User: The target is a DUF4442 domain-containing protein from Parvularculaceae.

Target sequence: MDAREMVKASMVNMVPFARELGVELTEVGDGSAAGRLALNDGIKNHIGTMHAGAMFTLGETVSGGASSGTFAEQLMSIRPLAAQATIRYLKIAKGDLTATAKTSDSGDVLRDRLAADGKVMFTVSVAIMDETGEEVAAMSVDWSVKKL

Starting antibody Fv, numbered sequentially along each chain: VH: QVQLQESGPGLVKPSETLSLTCTVSGGSKNSVFKQWGWIRQPPGKGLEWIGSIFVTGVANYNPSLKSRVTISVDTSKNQFSLKMNSMTAADTAVYYCARMAPYIKDSSSYYAYYYIDYWGQGTLVTVSS VL: QSALTQPPSVSGAPGQRVAISCTGSSAKIGAGSDFHWYQQLPRTAPKLLIYGDDERASGVPDRFSGSQSGTSASLVITGLQPEDEADYFCQSEEDRYLRYVFGTGTKVTVL

Structure prediction before any mutation:
């Protein structure tokens, strides 16, 4: 089992809030990730659609997947931290959501900076799509990763 | 090969706090995705999961015990610990520490189920005045 | 009540087949949940026997096999041997909450 497959299947187990909402990581790559969140009664807003906080949680979690996927071989020796996030809610979401995330630089660049400096900061861009294929939210998450 | 060894008092007075430490030695392929757990077994009875913790500090507890249990990890000492408050005679048991490993059946799975791949030898804790 | 119920005991003569059920409460055990099995020899710690429903741990003879259906599981021992006399526990988790639960335990007696 390679390290990125383990991030995909296990990272959410370490994020109790995301797990409780039902967030799933569906892909984890080098500087990239994808996830989904099925609409359910516990995460609806007052009009029966996906709560804005649940959309944020999906996006933040998938951004963490992209970060962890980038550093998958050294997770025991680093401390990752989300430092800031912005989200724009673009449209009322219909049904189940998916998210895709990509780091601002290639994984090789980020790993080289971590090795050289003991620390790296980068941005993860997230697109959140509804089941009709519309982009319903866009996020930017700033990550800080430090060697322990 | 991973080895786990419990240490702590074998006798605790009612209402006092149990404090146990598990020391982890040996092994390869440590992973942030392993959990470090505590299980107990009253004499002649079954097994009860008390709780477990990831090295990140995220802990999960048996709901029936959660109000009086704290598990912590100290990676610098290769140790994790159990504190259980307000002990009673019903808490007399053999206490095991354990390593819990994730299992994924295939690449289409989005959720890892956990099993215990290594058990400690167990330590009897008797609650008596 | 326990989320996982096992018969208190099963017995068989050497060479026979025994099966141990692990019946999950549908209110607590999700369909398709993985089941794991532990063998506890007298006065010893439990040890891993089967994980992921049907995977044998290292060194476990192929006369031990596991299976899963719905919210329940079964451990089968064929060619029963005197050294198989032990307590056997299944283990799974309650749906989506990382709450690990053990079955009530089954004593296997070899006649």
């Amino acid at each position: 089992m390679d390290a990125r497959e383990m991030v995909k299947a296990s990272m959410v187990n370490m994020v109790p809030f995301a797990r409780e909402l039902g967030v799933e990581l569906t892909e984890v790559g080098d500087g990239s990730a994808a996830g989904r969140l099925a609409l359910n009664d516990g995460i609806k807003n007052h009009i029966g659609t996906m709560h804005a906080g649940a959309m944020f949680t999906l996006g933040e979690t998938v951004s963490g997947g992209a970060s962890s996927g980038t550093f998958a071989e050294q997770l025991m020796s680093i401390r990752p931290l989300a430092a800031q996030a912005t989200i724009r809610y673009l449209k009322i979401a219909k049904g189940d959501l998916t998210a895709t995330a990509k780091t601002s630089d290639s994984g090789d660049v980020l790993r080289d900076r971590l090795a050289a400096d003991g620390k790296v900061m980068f941005t993860v861009s997230v697109a959140i799509m509804d089941e009709t294929g519309e982009e319903v939210a866009a996020m930017s998450v700033d990550w800080s990763v430090k060697k322990l | 090969q991973v080895q786990l060894q419990e240490s702590g008092p074998g006798l605790v007075k009612p209402s006092e706090t149990l404090s146990l430490t598990c020391t982890v030695s040996g092994g390869s392929k440590n992973s942030v995705f392993k959990q470090w757990g505590w299980i107990r077994q009253p004499p002649g009875k079954g097994l009860e999961w008390i709780g477990s913790i990831f090295v990140t500090g995220v802990a999960n507890y048996n709901p029936s015990l959660k109000s009086r249990v704290t598990i912590s990890v100290d990676t610098s000492k290769n140790q994790f610990s159990l504190k259980m408050n307000s002990m009673t005679a019903a808490d007399t048991a053999v206490y095991y520490c354990a390593r819990m490993a994730p299992y994924i059946k295939d690449s289409s799975s989005y959720y890892a189920y956990y099993y215990i791949d290594y058990w400690g030898q167990g330590t009897l804790v008797t609650v008596s005045s | 009540q326990s989320a996982l119920t096992q018969p208190p005991s099963v017995s068989g003569a050497p060479g026979q087949r025994v099966a141990i059920s692990c019946t999950g409460s549908s209110a607590k055990i999700g369909a398709g949940s993985d089941f794991h099995w532990y063998q506890q020899l007298p006065r010893t710690a439990p040890k891993l026997l089967i994980y992921g429903d049907d995977e044998r741990a290292s060194g476990v003879p192929d006369r031990f096999s596991g299976s899963q259906s719905g919210t329940s599981a079964s451990l089968v021992i064929t060619g029963l041997q005197p050294e198989d006399e032990a307590d056997y526990f299944c283990q799974s988790e309650e749906d989506r909450y990382l709450r690990y639960v053990f079955g009530t335990g089954t004593k296997v007696t070899v006649l």

Model: All structures and binding changes here are computed, reflecting how a prediction rates each variant's interface, and none is measured.

User: If you tried heavy-chain P102A, what would you anticipate for binding?

Model: Essentially no predicted change. Alanine rests against target Met6 as proline did, so the ring seems dispensable. The starting design remains the incumbent.

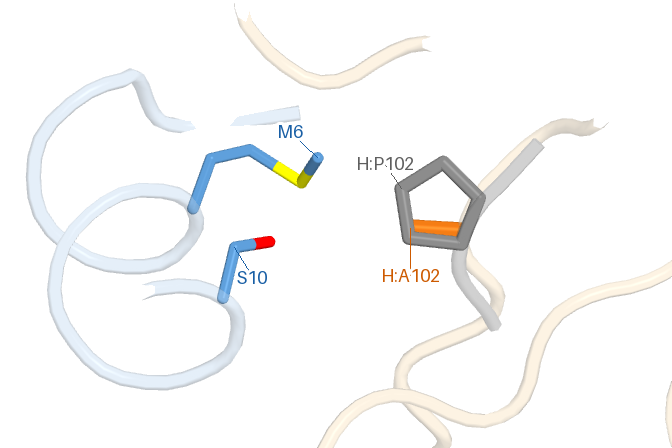
Heavy-chain P102A beside target Met6 and Ser10, with the old side chain gray, the new one orange and target residues blue. The close-ups each come from a single predicted structure, whose polar contacts are dashed; the discussion ignores those that don't recur across predictions.

User: Should heavy-chain Y110R with light-chain L98T go into affinity maturation?

Model: They are optional; predicted binding seems unaffected, and the incumbent stays. Tyr110 lay against target Glu24, Thr26 and Arg36, whereas arginine keeps only Glu24, adding a salt bridge. Threonine largely gives up leucine's contacts with target Asn13 and Arg19. Gains and losses may cancel.

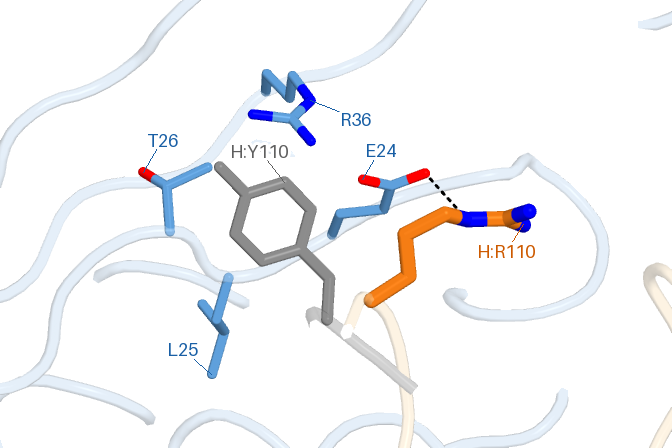
Heavy-chain Y110R near target Glu24, Leu25, Thr26 and Arg36.

User: Is binding preserved, improved or reduced following heavy-chain Y114K?

Model: Preserved, by prediction. This CDR-H3 tyrosine only grazes target Ser10 and Asn13, and lysine still grazes Asn13, so there may be little to lose. Tyr114 stays.

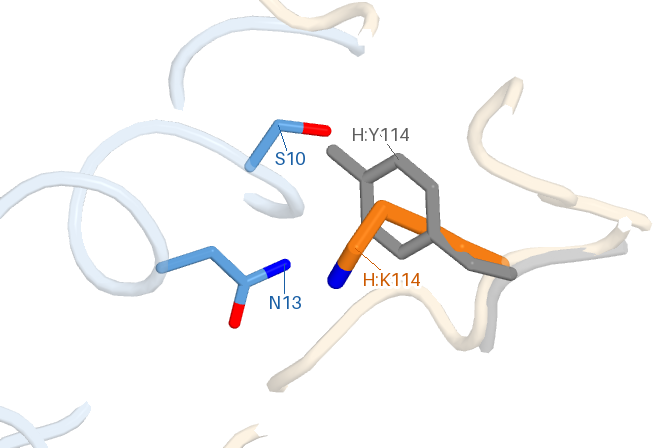
Heavy-chain Y114K near target Ser10 and Asn13.

User: Does light-chain L98G strengthen the hold on the target?

Model: Yes, predicted binding strengthens, and this becomes the incumbent. Glycine surrenders leucine's packing against target Asn13 and Arg19, but heavy-chain Tyr111 now meets both. Removing a CDR-L3 side chain plausibly makes room for that aromatic ring.

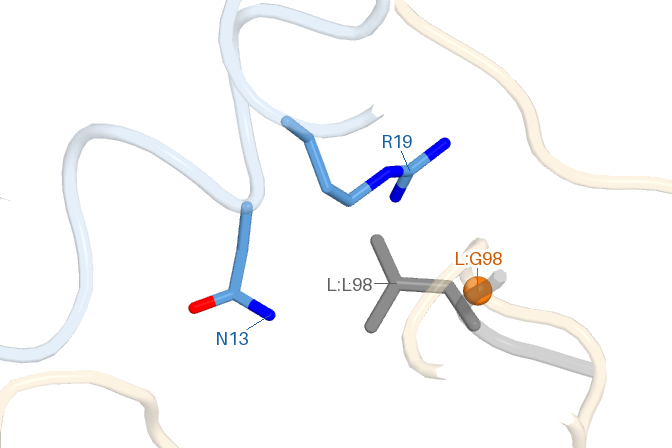
Light-chain L98G near target Asn13 and Arg19.

User: What would you expect from heavy-chain Y114E with light-chain G98D?

Model: A steep predicted decline, so neither is kept. In the incumbent, Tyr114 packs against target Asn13 and Gly98 skims target Arg19. The variant cannot be placed reliably, so its contacts offer no explanation and neither edit can be singled out.

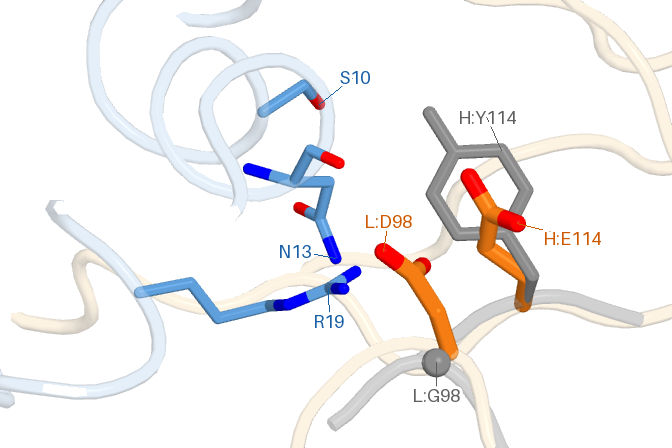
Light-chain G98D and heavy-chain Y114E, overlaid on the incumbent's pose, near target Ser10, Asn13 and Arg19.

User: Should light-chain R96E be carried forward?

Model: No; it is predicted to undermine binding severely. Arg96 forms a salt bridge with target Glu24, while glutamate merely brushes target Arg19. Reversing the charge probably turns an attraction to Glu24 into repulsion.

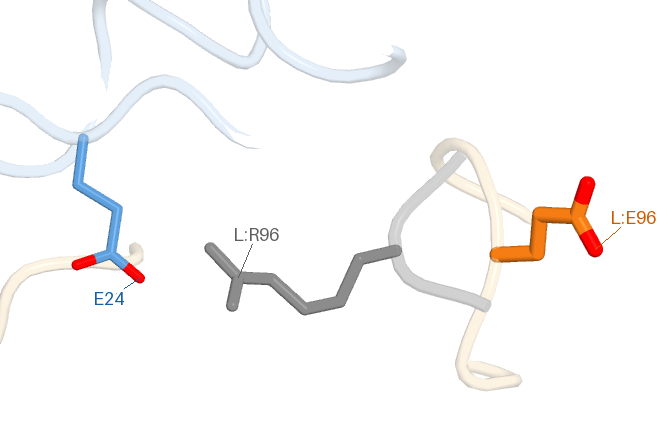
Light-chain R96E near target Glu24.

User: Do heavy-chain N60E and S109L together preserve, improve or reduce binding?

Model: They sharply reduce predicted binding and are dropped. Asn60's hydrogen bond to target Arg19 becomes a salt bridge, and leucine, like serine, hardly reaches target Lys8 and Ala9. Heavy-chain Thr56 loses target Met14, and heavy-chain Tyr110 loses target Lys8. The responsible edit is unclear, but a new charge pair evidently guarantees nothing.

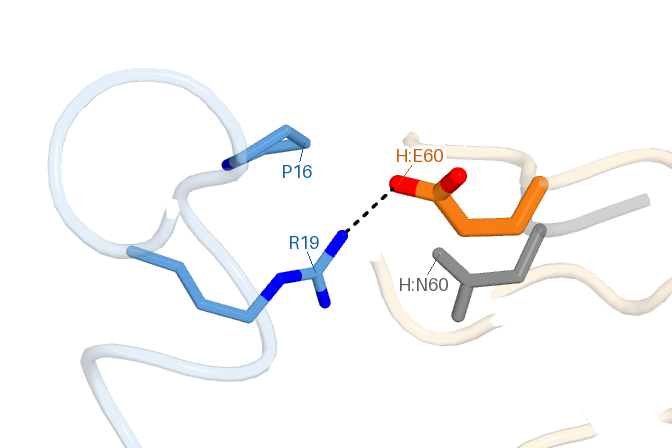
Heavy-chain N60E near target Pro16 and Arg19.

User: Does heavy-chain S107N tighten the grip?

Model: No, modelled binding weakens, so serine stays. Ser107 makes a backbone hydrogen bond with target Lys8; asparagine loses it and only skims target Glu5 and Lys8. The larger side chain may sit poorly in this part of CDR-H3.

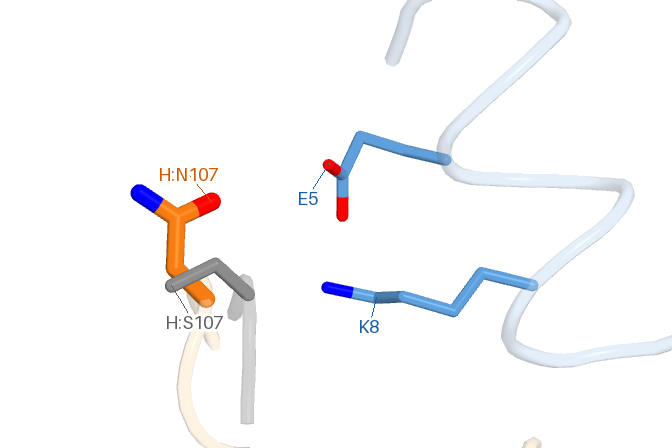
Heavy-chain S107N near target Glu5 and Lys8.

User: What outcome would you anticipate for heavy-chain Y114R with light-chain R96F?

Model: A large predicted decline, leaving the incumbent in place. The edits replace the tyrosine against target Asn13 and the arginine paired with target Glu24, and no dependable pose emerges. Phenylalanine cannot form that salt bridge, which may contribute, though the two effects are inseparable here.

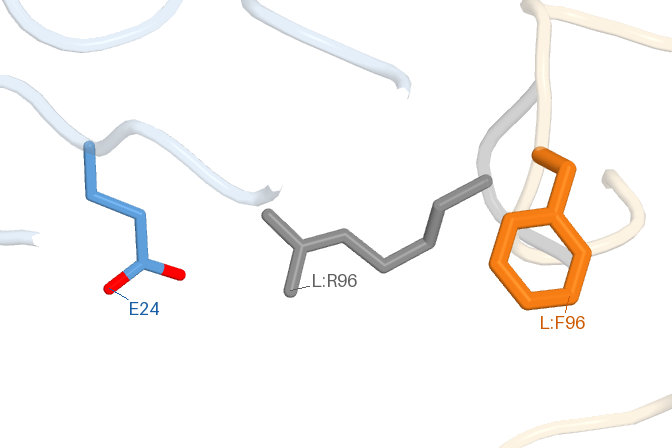
Light-chain R96F, overlaid on the incumbent's pose, near target Glu24.

User: Does light-chain G98Y belong in the maturation round?

Model: No; it appears to harm predicted binding. Tyrosine packs against target Arg19, which glycine scarcely reached, but heavy-chain Tyr111 loses its contact with that arginine and light-chain Tyr97 loses its backbone hydrogen bond to it. The new ring seems to displace more useful partners.

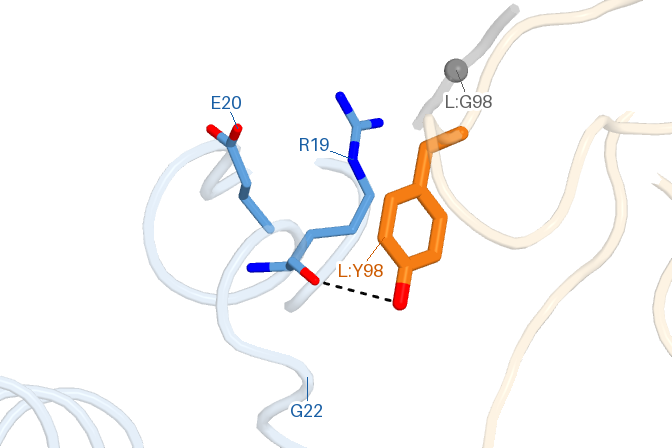
Light-chain G98Y near target Arg19, Glu20 and Gly22.

User: Is binding maintained, raised or lowered by heavy-chain F54Q?

Model: Greatly lowered, in the prediction, so phenylalanine stays. This CDR-H2 ring covers target Asn13 and Met14, whereas glutamine retains only Met14, and neighboring heavy-chain Thr56 loses that methionine. A flexible polar side chain is probably a poor substitute for a flat hydrophobic face here.

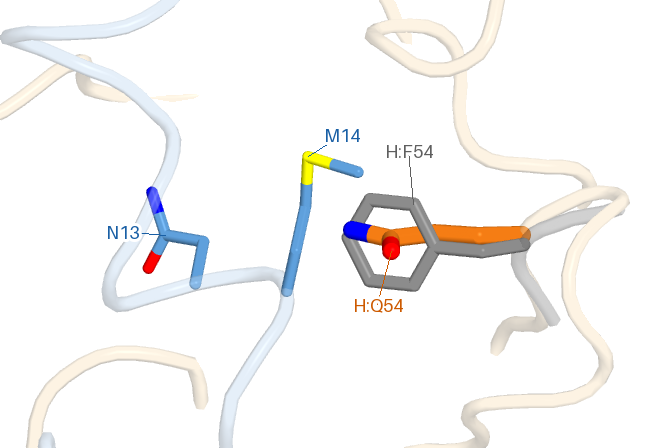
Heavy-chain F54Q near target Asn13 and Met14.

User: Does heavy-chain S107F strengthen binding?

Model: No, it is predicted to become much weaker, and the edit is discarded. Phenylalanine keeps the backbone hydrogen bond to target Lys8 and adds packing against target Glu5, though heavy-chain Thr56 loses target Met14. These contacts hardly explain the drop. Taken with asparagine, it suggests this position prefers a small residue.

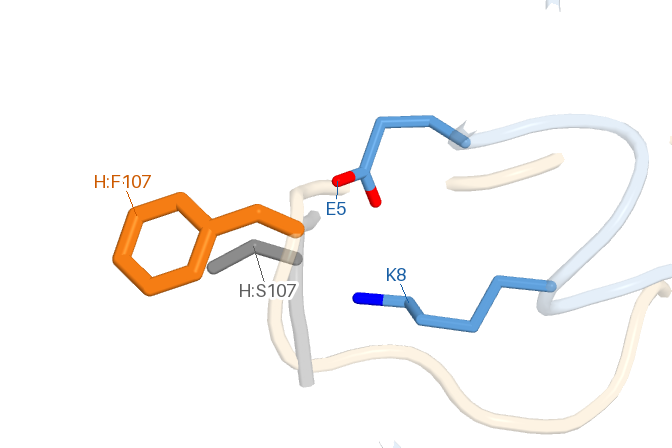
Heavy-chain S107F near target Glu5 and Lys8.

User: And if you tried heavy-chain P102W?

Model: Expect a major decline in computed binding; proline stays. It sits lightly against target Met6 and Ser10 in the incumbent, and with tryptophan the complex has no trustworthy pose. Since alanine was tolerated earlier, the likely problem is too much bulk beside the target's helix.

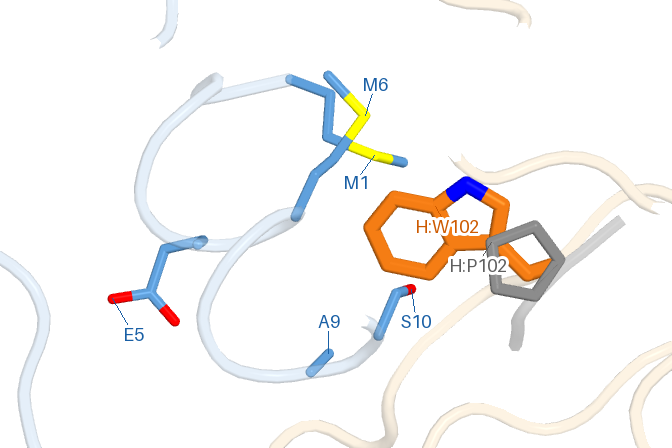
Heavy-chain P102W near target Met1, Glu5, Met6, Ala9 and Ser10.

User: Should heavy-chain Y114L with light-chain G98W be taken forward?

Model: No; the pair badly undermines predicted binding. Leucine only grazes target Asn13, where tyrosine packed, while tryptophan fills glycine's space against target Asn13 and Arg19. Heavy-chain Tyr111 shifts from Asn13 toward target Val23 and Glu24, and heavy-chain Asn60 loses its hydrogen bond to Arg19. Crowding is plausible, although either edit could contribute.

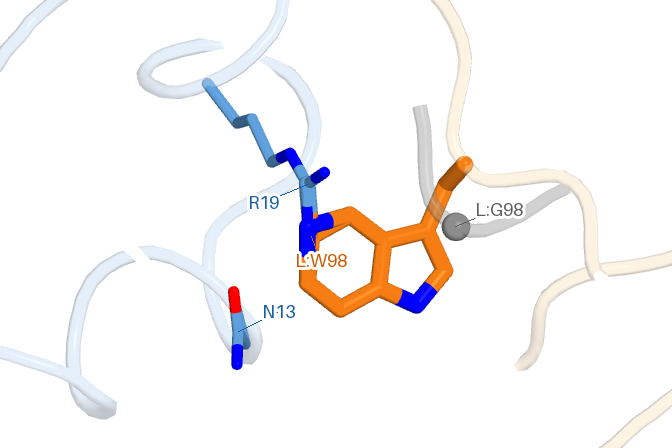
Light-chain G98W near target Asn13 and Arg19.

User: Is binding preserved, improved or reduced after heavy-chain Y110V with light-chain Y97R?

Model: Improved, according to the prediction, making this the incumbent. Arg97 keeps tyrosine's backbone hydrogen bond to target Arg19 and its packing against target Glu20, and adds a salt bridge to that glutamate. Val110 retains target Glu24 and Thr26 but releases Lys8 and Arg36, while heavy-chain Tyr111 gains target Val12. The charge pairing and a more compact fit could both help; neither edit is tested alone.

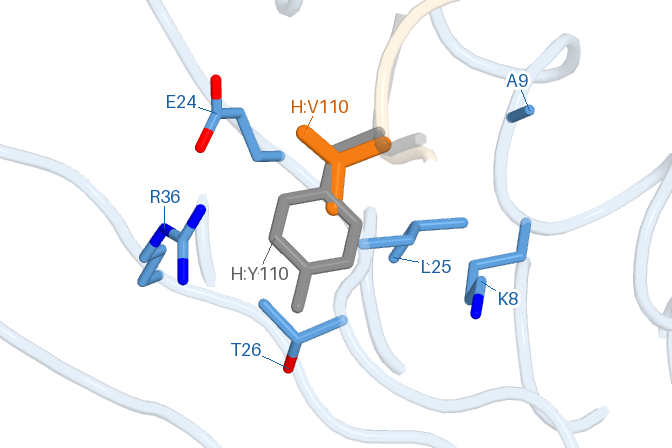
Heavy-chain Y110V near target Lys8, Ala9, Glu24, Leu25, Thr26 and Arg36.

User: Does light-chain G98L give a firmer hold?

Model: No, predicted binding gets weaker, so glycine stays. The restored leucine packs against target Asn13 and Arg19 again, but heavy-chain Tyr111 loses its packing on target Val12 and Asn13 and its hydrogen bond to Asn13. This supports the inference that the two side chains compete for space.

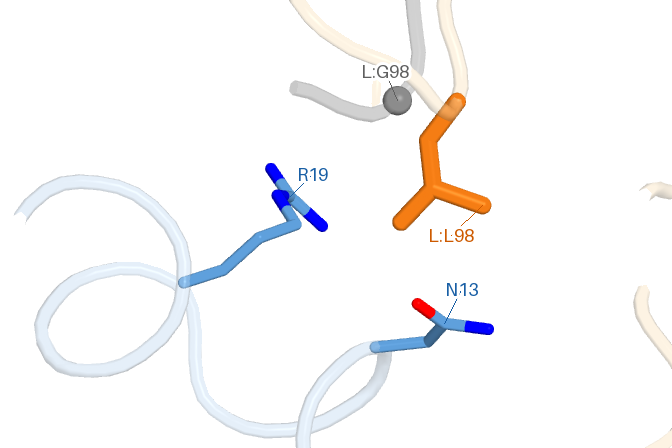
Light-chain G98L near target Asn13 and Arg19.

User: Which design is best overall?

Model: The one carrying light-chain L98G and Y97R with heavy-chain Y110V. It is predicted to bind far better than the start, with a confidently modelled interface.

Its sequence: VH: QVQLQESGPGLVKPSETLSLTCTVSGGSKNSVFKQWGWIRQPPGKGLEWIGSIFVTGVANYNPSLKSRVTISVDTSKNQFSLKMNSMTAADTAVYYCARMAPYIKDSSSVYAYYYIDYWGQGTLVTVSS VL: QSALTQPPSVSGAPGQRVAISCTGSSAKIGAGSDFHWYQQLPRTAPKLLIYGDDERASGVPDRFSGSQSGTSASLVITGLQPEDEADYFCQSEEDRRGRYVFGTGTKVTVL

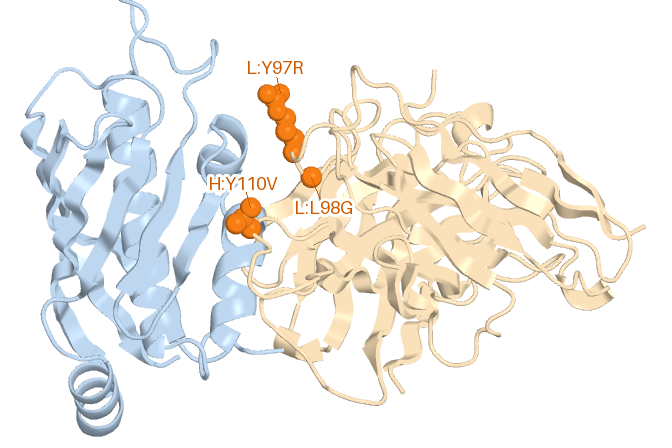
The whole final complex, with the target pale blue, the binder pale orange and side chains that differ from the start as orange spheres.

User: What does this target want from a binder?

Model: The predictions favor hydrophobic cover for its methionine-rich surface. Heavy-chain Val32, Phe33, Val55, Val58 and Ile104 together meet target Met1, Met6, Met14, Leu75 and Met76, though none is varied here. Heavy-chain Phe54, over target Asn13 and Met14, does much better than glutamine.

They also favor positive charges facing the target's glutamates: light-chain Arg96 for Glu24 and, less certainly, Arg97 for Glu20. Around target Asn13 and Arg19, the preferred arrangement has heavy-chain Tyr111 and Tyr114, a hydrogen bond from heavy-chain Asn60, and glycine at light-chain 98 apparently leaving room. Small residues suit heavy-chain 102 and 107, and valine suffices at heavy-chain 110 alongside light-chain Arg97.

The predictions argue against an acid at light-chain 96, glutamine at heavy-chain 54, and bulk at light-chain 98 or heavy-chain 102 and 107, even where a bigger side chain adds contacts of its own.